# Designing a minibinder against a Breznakia DUF3284 protein

A phenylalanine, with its broad, water-avoiding ring, sits on a helix of our target, a DUF3284 domain-containing protein from Breznakia. The site around it spans helices, loops and strands, and the binder facing it has 69 residues.

Target sequence: MIVKKELHVSDKEFFDYILNNLHKELKRIVSRNIKRSDIKEGYTFVKRYKQGNATIEIDCKIEELDIPKAYKLVMSTPKTDQIIAHRVTKIDDDHIELEYEEDVISKSLYVKLNKFFKGSSARKKMEKTLDMLEFEIISKKK

Starting binder: NSSSSSSSDDEVVVDPETLAKVDEILDLTMEMMDSGELDPEKIARIRELLSQMNKANQRILIMVVYNAL

Predicted complex (target, then binder):
Amino acid sequence: MIVKKELHVSDKEFFDYILNNLHKELKRIVSRNIKRSDIKEGYTFVKRYKQGNATIEIDCKIEELDIPKAYKLVMSTPKTDQIIAHRVTKIDDDHIELEYEEDVISKSLYVKLNKFFKGSSARKKMEKTLDMLEFEIISKKK
Amino acid sequence: NSSSSSSSDDEVVVDPETLAKVDEILDLTMEMMDSGELDPEKIARIRELLSQMNKANQRILIMVVYNAL
Repeated sequence: MIVKKELHVSDKEFFDYILNNLHKELKRIVSRNIKRSDIKEGYTFVKRYKQGNATIEIDCKIEELDIPKAYKLVMSTPKTDQIIAHRVTKIDDDHIELEYEEDVISKSLYVKLNKFFKGSSARKKMEKTLDMLEFEIISKKK
Repeated sequence: NSSSSSSSDDEVVVDPETLAKVDEILDLTMEMMDSGELDPEKIARIRELLSQMNKANQRILIMVVYNAL
């Protein structure tokens, strides 16, 4: 799916918020000693999930990080990639247009997954998430 | 490999029973996305359905579901 949305925040504020949240997540799942400066284009990490008695591993890579313009994450299994991309156009010092893209490339289950990501629930959740992000950024300025 | 000819290495397992379980997992996920709340009973049902699938499909659906929620 592709969501285009204008946010009343600066490009710097948007990327600070996104990367600060990523940094918090990486400290939780990889190592508490990860520094914000370690998070660069090409950085890889593994998300691990417990399912029954097994651990399921998802390989993650920051495919693009061009602050304050673009951030792309690719999450991979042997048969499926999930792609999350952010592209920012600066409108003025306190106003951006965000293009958010989420897509799936799959050798298995592609039809079901593509329908899910193109569905109204996924779009509406992302639009609501962006509204909450905008509100949180604006609120912390006060 | 059990034969002299190469079998397909890129098998796509698409059977009606697996597709029905995927549909239910994705429907439960959409319900939680719509409500904005994580329902422990729906999560438990998703985990049960995942346990009935092969590991390749579990990986795909865990990646998609957990990132969506």

All structures and effects on binding here are computed, not measured. Each round edits the binder in the best design so far and is judged against that design.

## Helices 3 and 4 and the binder's tail

Q: Round 1 makes Ile60His in helix 4 and Leu69Glu at the binder's end. What happens?

A: The pair is predicted to impair binding severely and is dropped. Ile60 rests on the target's Thr80, while Leu69 only grazes target Lys125. The variant has no reliable pose, and either polar replacement could be responsible.

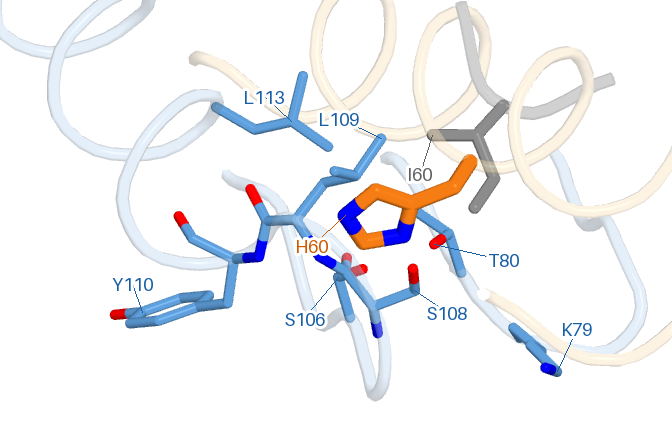
Ile60His near target Thr80, Leu109 and Leu113, with the old side chain gray, the new one orange and target residues blue. Dashes in these pictures mark polar contacts in a single prediction; some don't hold up in repeat predictions, and the text doesn't count them.

Q: How do Arg59Lys and Leu61Met, both in helix 4, fare in round 2?

A: They outperform the starting design in silico and are carried forward. Lys59 lies against target Ile56 and Thr77 as arginine does, and Met61 only brushes target Leu109 and Leu113. Elsewhere, binder Val14, Leu26 and Ile60 gain packing on target Ser108, Leu113 and Leu109, respectively. The benefit may come from a closer overall fit.

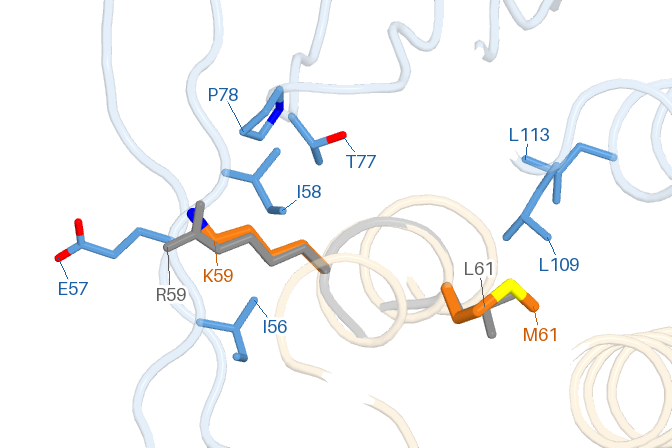
Arg59Lys and Leu61Met with target Ile56, Thr77, Leu109 and Leu113.

Q: Round 3 combines Arg47Tyr in helix 3, Gln58Arg in helix 4 and Leu69Asn. What follows?

A: Predicted binding falls sharply, and the edits are discarded. Arg47 hydrogen-bonds to the backbone of target Lys50, Gln58 skims target Gln51 and Ile56, and Leu69's backbone bonds to target Lys125. With no dependable pose for the variant, the causes cannot be separated.

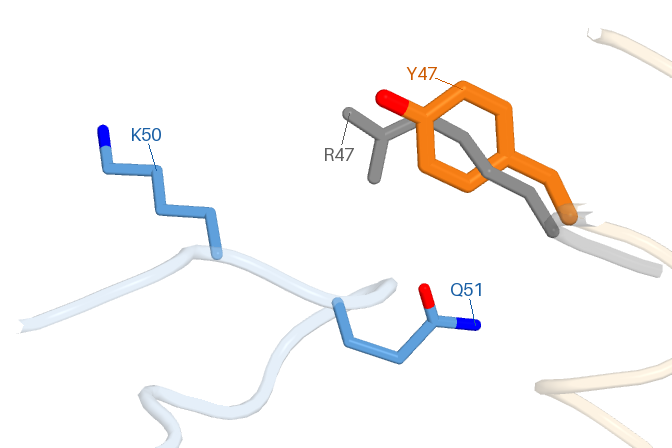
Arg47Tyr beside target Lys50 and Gln51.

Q: What does Ser51Asp, in helix 3, do in round 4?

A: It is predicted to improve binding and joins the best design so far. Serine hardly reaches the target's Gln51, whereas aspartate hydrogen-bonds to it, plausibly because a carboxylate is a good acceptor for glutamine's amide. Binder Arg47 and Gln58 also gain contact with that glutamine.

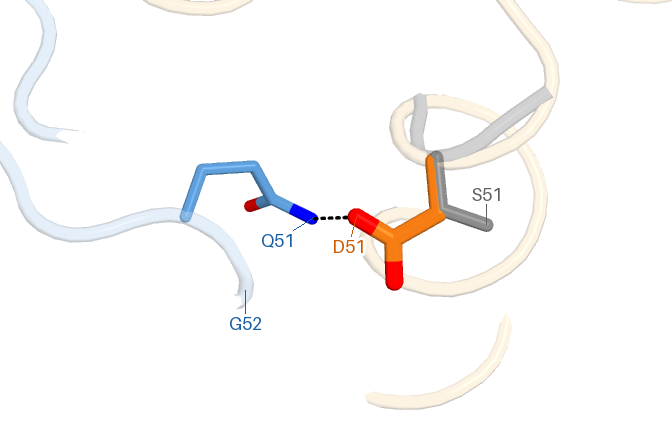
Ser51Asp beside target Gln51 and Gly52.

## Helix 2 and the end of helix 4

Q: Round 5 tries Leu26Val in helix 2. How does it compare?

A: It underperforms badly in silico, so leucine stays. Leu26 nestles against target Lys112, Leu113 and Phe116, and the variant cannot be placed with confidence. Valine is shorter and less suited to helices, so it probably fills this greasy patch poorly.

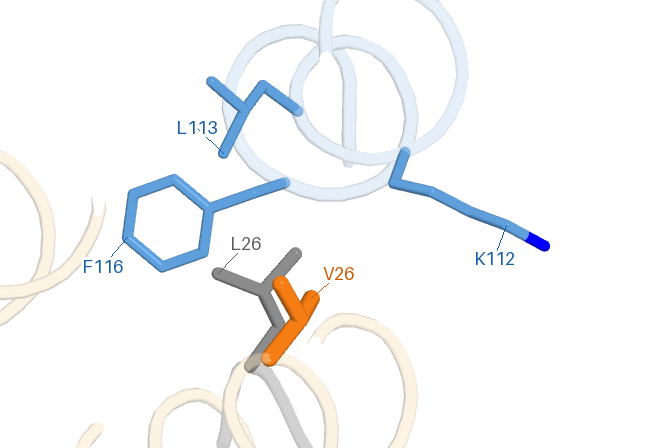
Leu26Val with target Lys112, Leu113 and Phe116.

Q: What comes of Met33Gln and Asp34Leu, further along helix 2, in round 6?

A: They are predicted to impair binding greatly and are not kept. Met33 lies across target Phe116, Ala122 and Lys125, and Asp34 hydrogen-bonds to target Ser121. No credible pose emerges. Making a packing residue polar could hurt, as could removing a hydrogen-bonding side chain.

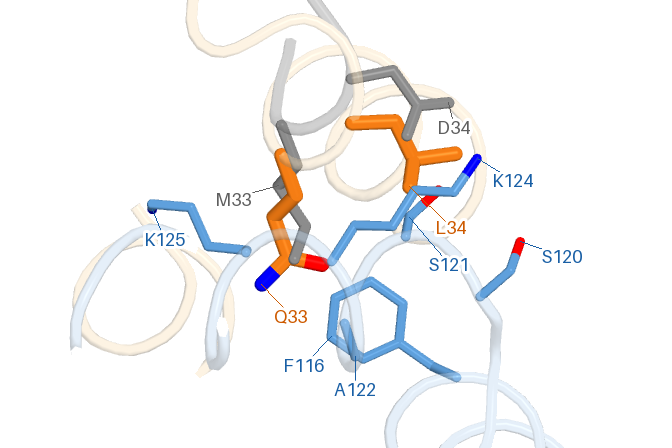
Met33Gln and Asp34Leu with target Phe116, Ser121, Ala122 and Lys125.

Q: Round 7 changes the last two residues, Ala68Asn and Leu69Met. What is the result?

A: The variant falls far behind in silico and is set aside. Ala68 tucks against target Phe116 and bonds through its backbone to target Lys125, which Leu69 just touches. A larger polar residue may fit poorly by the ring, but the pose is uncertain and neither edit is isolated.

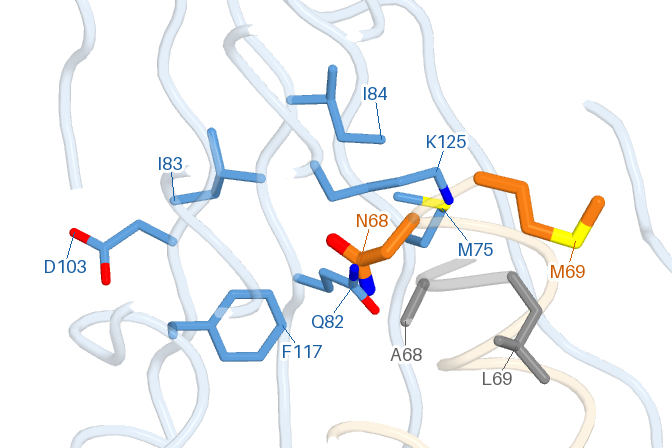
Ala68Asn and Leu69Met near target Gln82, Phe117 and Lys125.

Q: How does round 8 go, with Leu26Tyr and Met30Leu in helix 2, plus Ile60Ala?

A: Predicted binding is much poorer, and none is retained. Binder Leu26 and Met30 both contact target Phe116, and Ile60 meets target Thr80 and Leu109. The variant lacks a trustworthy pose. Tyrosine's hydroxyl, leucine's branching or alanine's smaller surface might each disturb the packing.

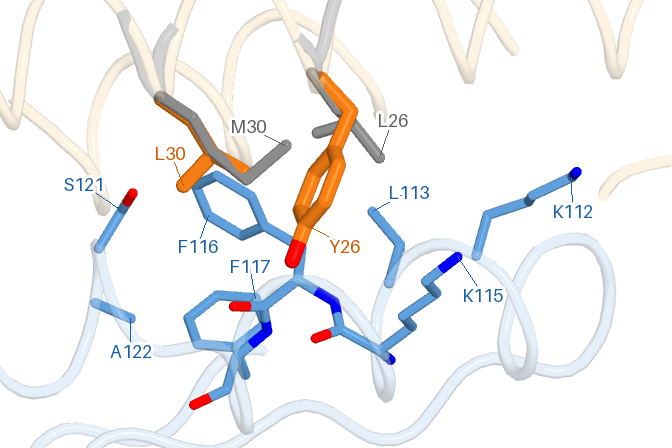
Leu26Tyr and Met30Leu with target Leu113, Phe116 and Ser121.

## Helix 3 and the binder's loops

Q: Round 9 makes Arg47Lys alone. What changes?

A: Predicted binding is essentially unchanged, and arginine stays. Lysine keeps the backbone hydrogen bond to target Gln51 but loses arginine's side-chain bonds to target Lys50 and Gln51, which therefore seem dispensable.

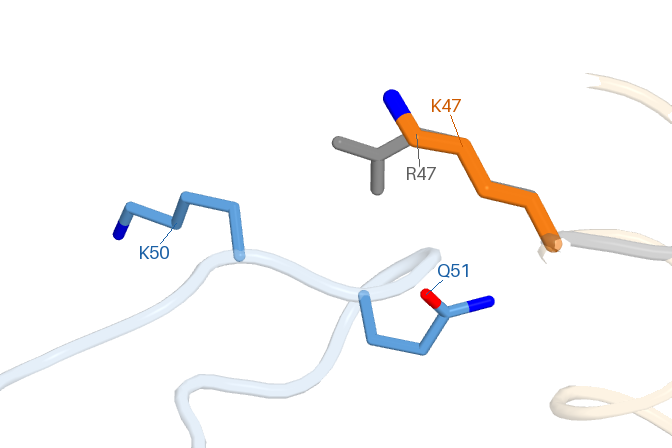
Arg47Lys beside target Lys50 and Gln51.

Q: And Val13Asn, in the loop before helix 2, in round 10?

A: It performs about equally in silico and is not adopted. Neither side chain steadily touches the target. Neighbouring Val12 loses its packing on target Lys79 and Ser108 at no evident cost.

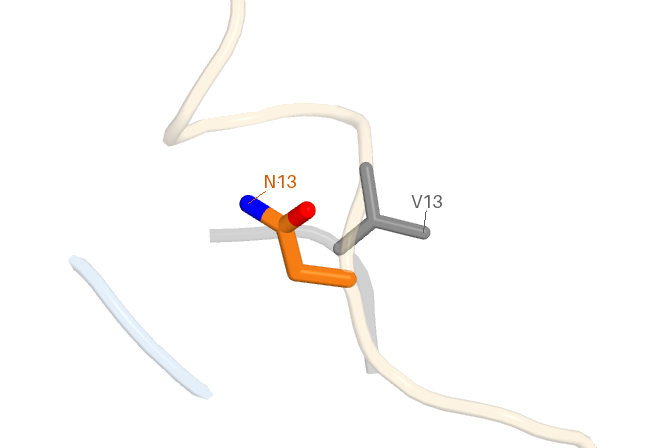
Val13Asn, with no target residue close enough to be drawn.

Q: What does round 11 show for Asp10Glu, in the same loop?

A: The prediction hardly moves, so aspartate remains. Asp10 only glances off target Lys107, and glutamate, with the same charge, finds no lasting partner.

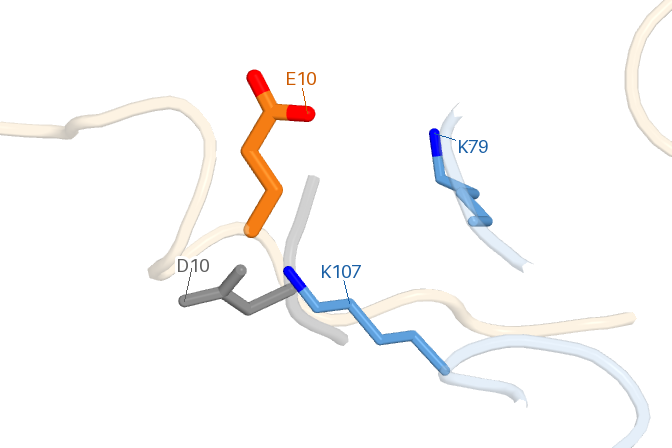
Asp10Glu near target Lys79 and Lys107.

Q: Round 12 tests Leu69Ala by itself. How does it fare?

A: It is predicted to impair binding markedly and is rejected. Leucine scarcely touches target Lys125, while alanine makes a backbone hydrogen bond to it. Binder Val12 gains packing on target Lys107, and binder Asn67 loses its hydrogen bond and packing with target Gln82. These shifts do not readily explain so large a drop. The result does suggest that the position 69 edits could have contributed in rounds 1, 3 and 7.

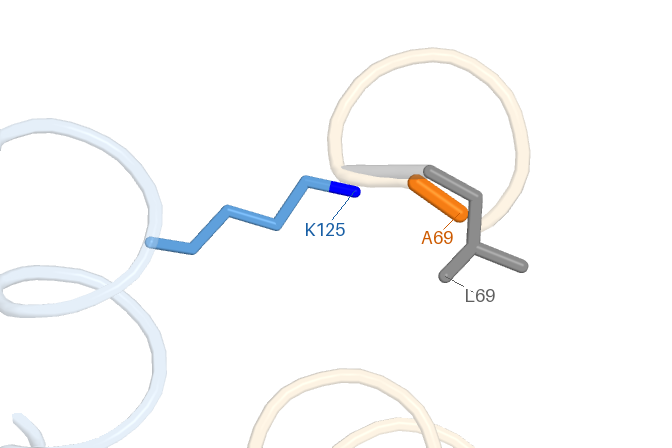
Leu69Ala beside target Lys125.

## Facing the target's strands and helices

Q: What is the effect of Lys59Ala, in helix 4, in round 13?

A: It roughly ties in silico, and lysine stays. Alanine still touches target Thr77 but gives up target Ile56 and Ile58, so a long side chain seems optional here.

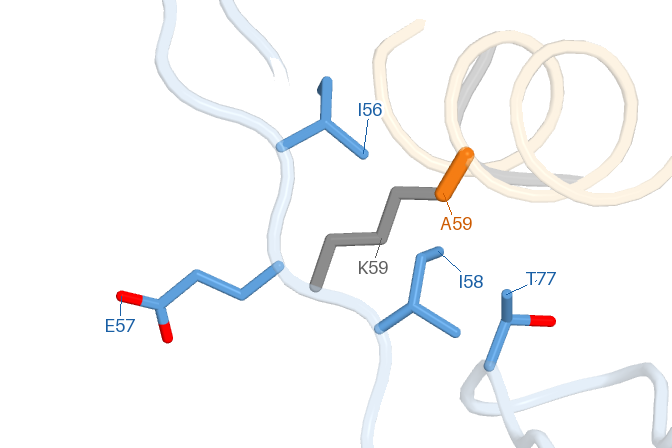
Lys59Ala with target Ile56, Ile58 and Thr77.

Q: Round 14 makes Asp34Tyr in helix 2. What happens?

A: Predicted binding drops steeply, so aspartate is retained. Asp34 hydrogen-bonds to target Ser121, and the variant has no convincing pose. Together with round 6, this suggests that the spot suits a compact polar group better than a bulky one.

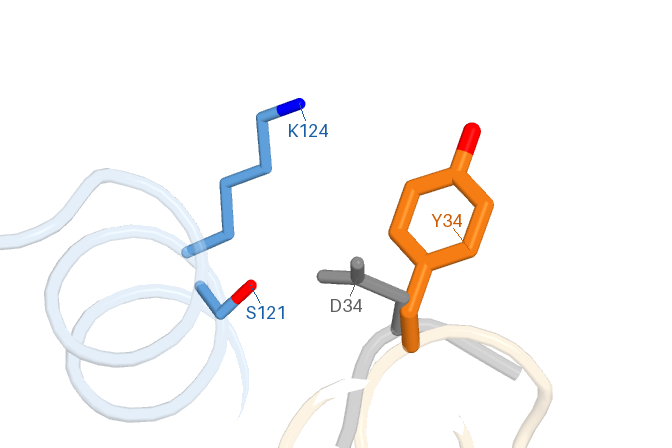
Asp34Tyr near target Ser121 and Lys124.

Q: How does Lys59Arg, restoring the original residue, do in round 15?

A: It makes no clear difference in silico and is not taken up. Arginine keeps lysine's packing on target Ile56, Ile58 and Thr77 and adds target Pro78. This tolerance hints that Leu61Met matters more in round 2, though it is never tested alone.

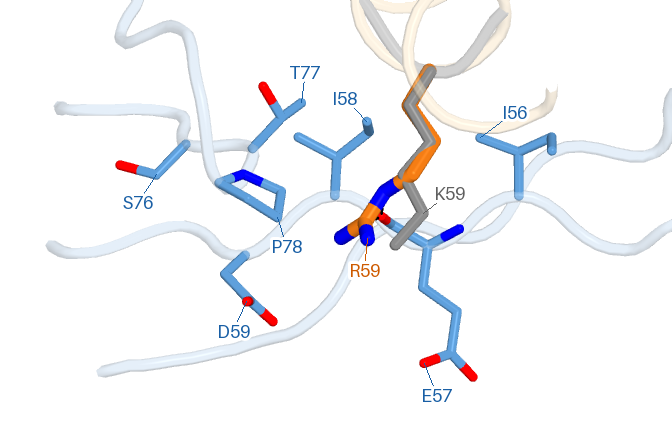
Lys59Arg with target Ile56, Ile58, Thr77 and Pro78.

Q: Round 16 brings Ser6Gly in helix 1 together with Leu26Phe and Met30Glu in helix 2. What is the outcome?

A: The trio is predicted to improve binding, and all are carried forward. Position 6 has no stable target contact either way. Phe26 keeps leucine's partners, target Lys112, Leu113 and Phe116, and Glu30 packs like methionine on target Phe116 and Ser121. Binder Asn57 gains a hydrogen bond to target Ser108, and binder Ile60 shifts from target Leu109 to Leu113. The ring may fill the patch more fully, but no edit can take sole credit.

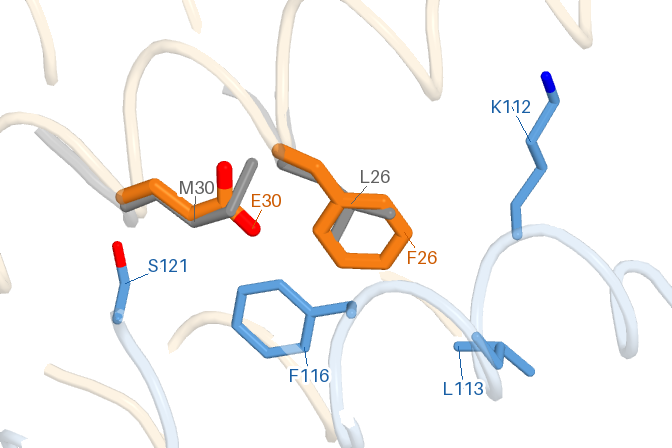
Leu26Phe and Met30Glu with target Lys112, Leu113, Phe116 and Ser121.

Q: What do Val14Leu in the loop, and Ile60Trp and Ala68Asp in helix 4, give in round 17?

A: They underperform heavily in silico and are dropped. Val14 contacts target Leu109, Ile60 target Thr80 and Leu113, and Ala68 target Phe116. The variant's placement is unreliable. Added bulk, or a charge beside the ring, might be the cause.

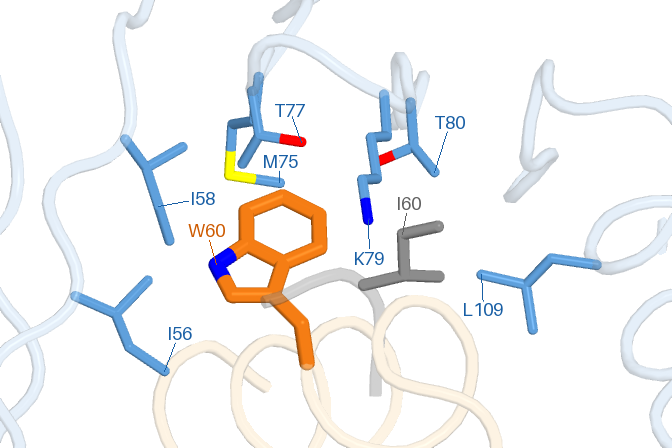
Ile60Trp near target Thr77, Thr80 and Leu109.

Q: Round 18 pairs Phe26Leu with Val64Leu in helix 4. How do they do?

A: A large loss of binding is predicted, and both are discarded. Phe26 and Val64 each press on target Leu113 and Phe116, with Val64 also meeting target Phe117. No firm pose results. Since earlier designs accommodate Leu26, crowding at 64 is the likelier cause, though unproven.

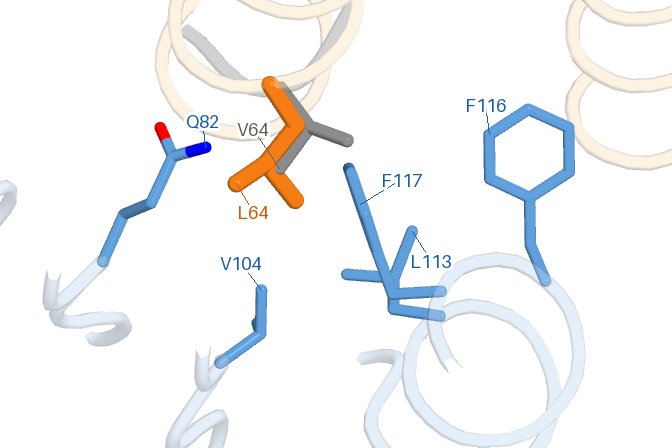
Val64Leu with target Leu113, Phe116 and Phe117.

Q: What happens in round 19, with Asp34Ser, Gln58Glu and Ala68Tyr?

A: The variant does far worse in silico and is not kept. Ser34 preserves the hydrogen bond to target Ser121, and Glu58 adds target Ile56 to its contact with Gln51. Tyr68 spreads over target Phe116, Phe117 and Ala122 and bonds to target Glu102, but loses alanine's backbone bond to target Lys125. Binder Arg47 and Asn57 also lose hydrogen bonds. The large ring may push the binder out of register despite its extra contacts.

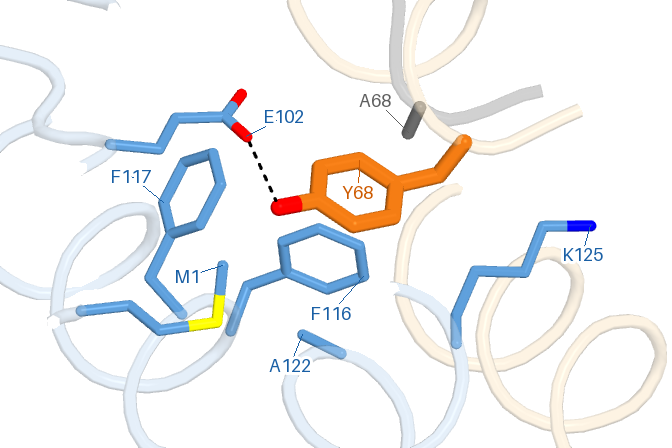
Ala68Tyr with target Glu102, Phe116, Phe117, Ala122 and Lys125.

## What this target wants

The best design overall comes from round 16 and carries Ser6Gly, Leu26Phe, Met30Glu, Ser51Asp, Arg59Lys and Leu61Met. It far outperforms the start in silico, with a confidently modelled interface.

Final binder: NSSSSGSSDDEVVVDPETLAKVDEIFDLTEEMMDSGELDPEKIARIRELLDQMNKANQKIMIMVVYNAL

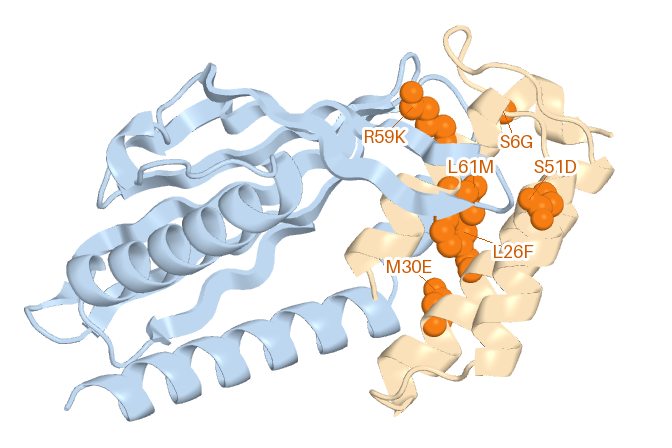
The final complex, with the target pale blue, the binder pale orange and side chains that differ from the start as orange spheres.

The predictions favor hydrophobic packing around target Leu113 and Phe116, with phenylalanine or leucine at binder position 26. The best design completes this core with Met33, Ile60, Val64 and a small Ala68, though these are only ever changed alongside other edits. Binder Ile62, Met63 and Tyr66 cover the target's strands, and binder Asp23 forms a salt bridge with target Lys112, but none of these is varied.

At the edges, the predictions favor binder Asp34 facing target Ser121 and binder Asp51 facing target Gln51. Positions 10, 13, 47 and 59 tolerate the replacements tried. They argue against valine at 26, tyrosine at 34 and replacing Leu69, despite its slight contact, and more tentatively against extra bulk or polarity at 60 and 68 and extra bulk at 64.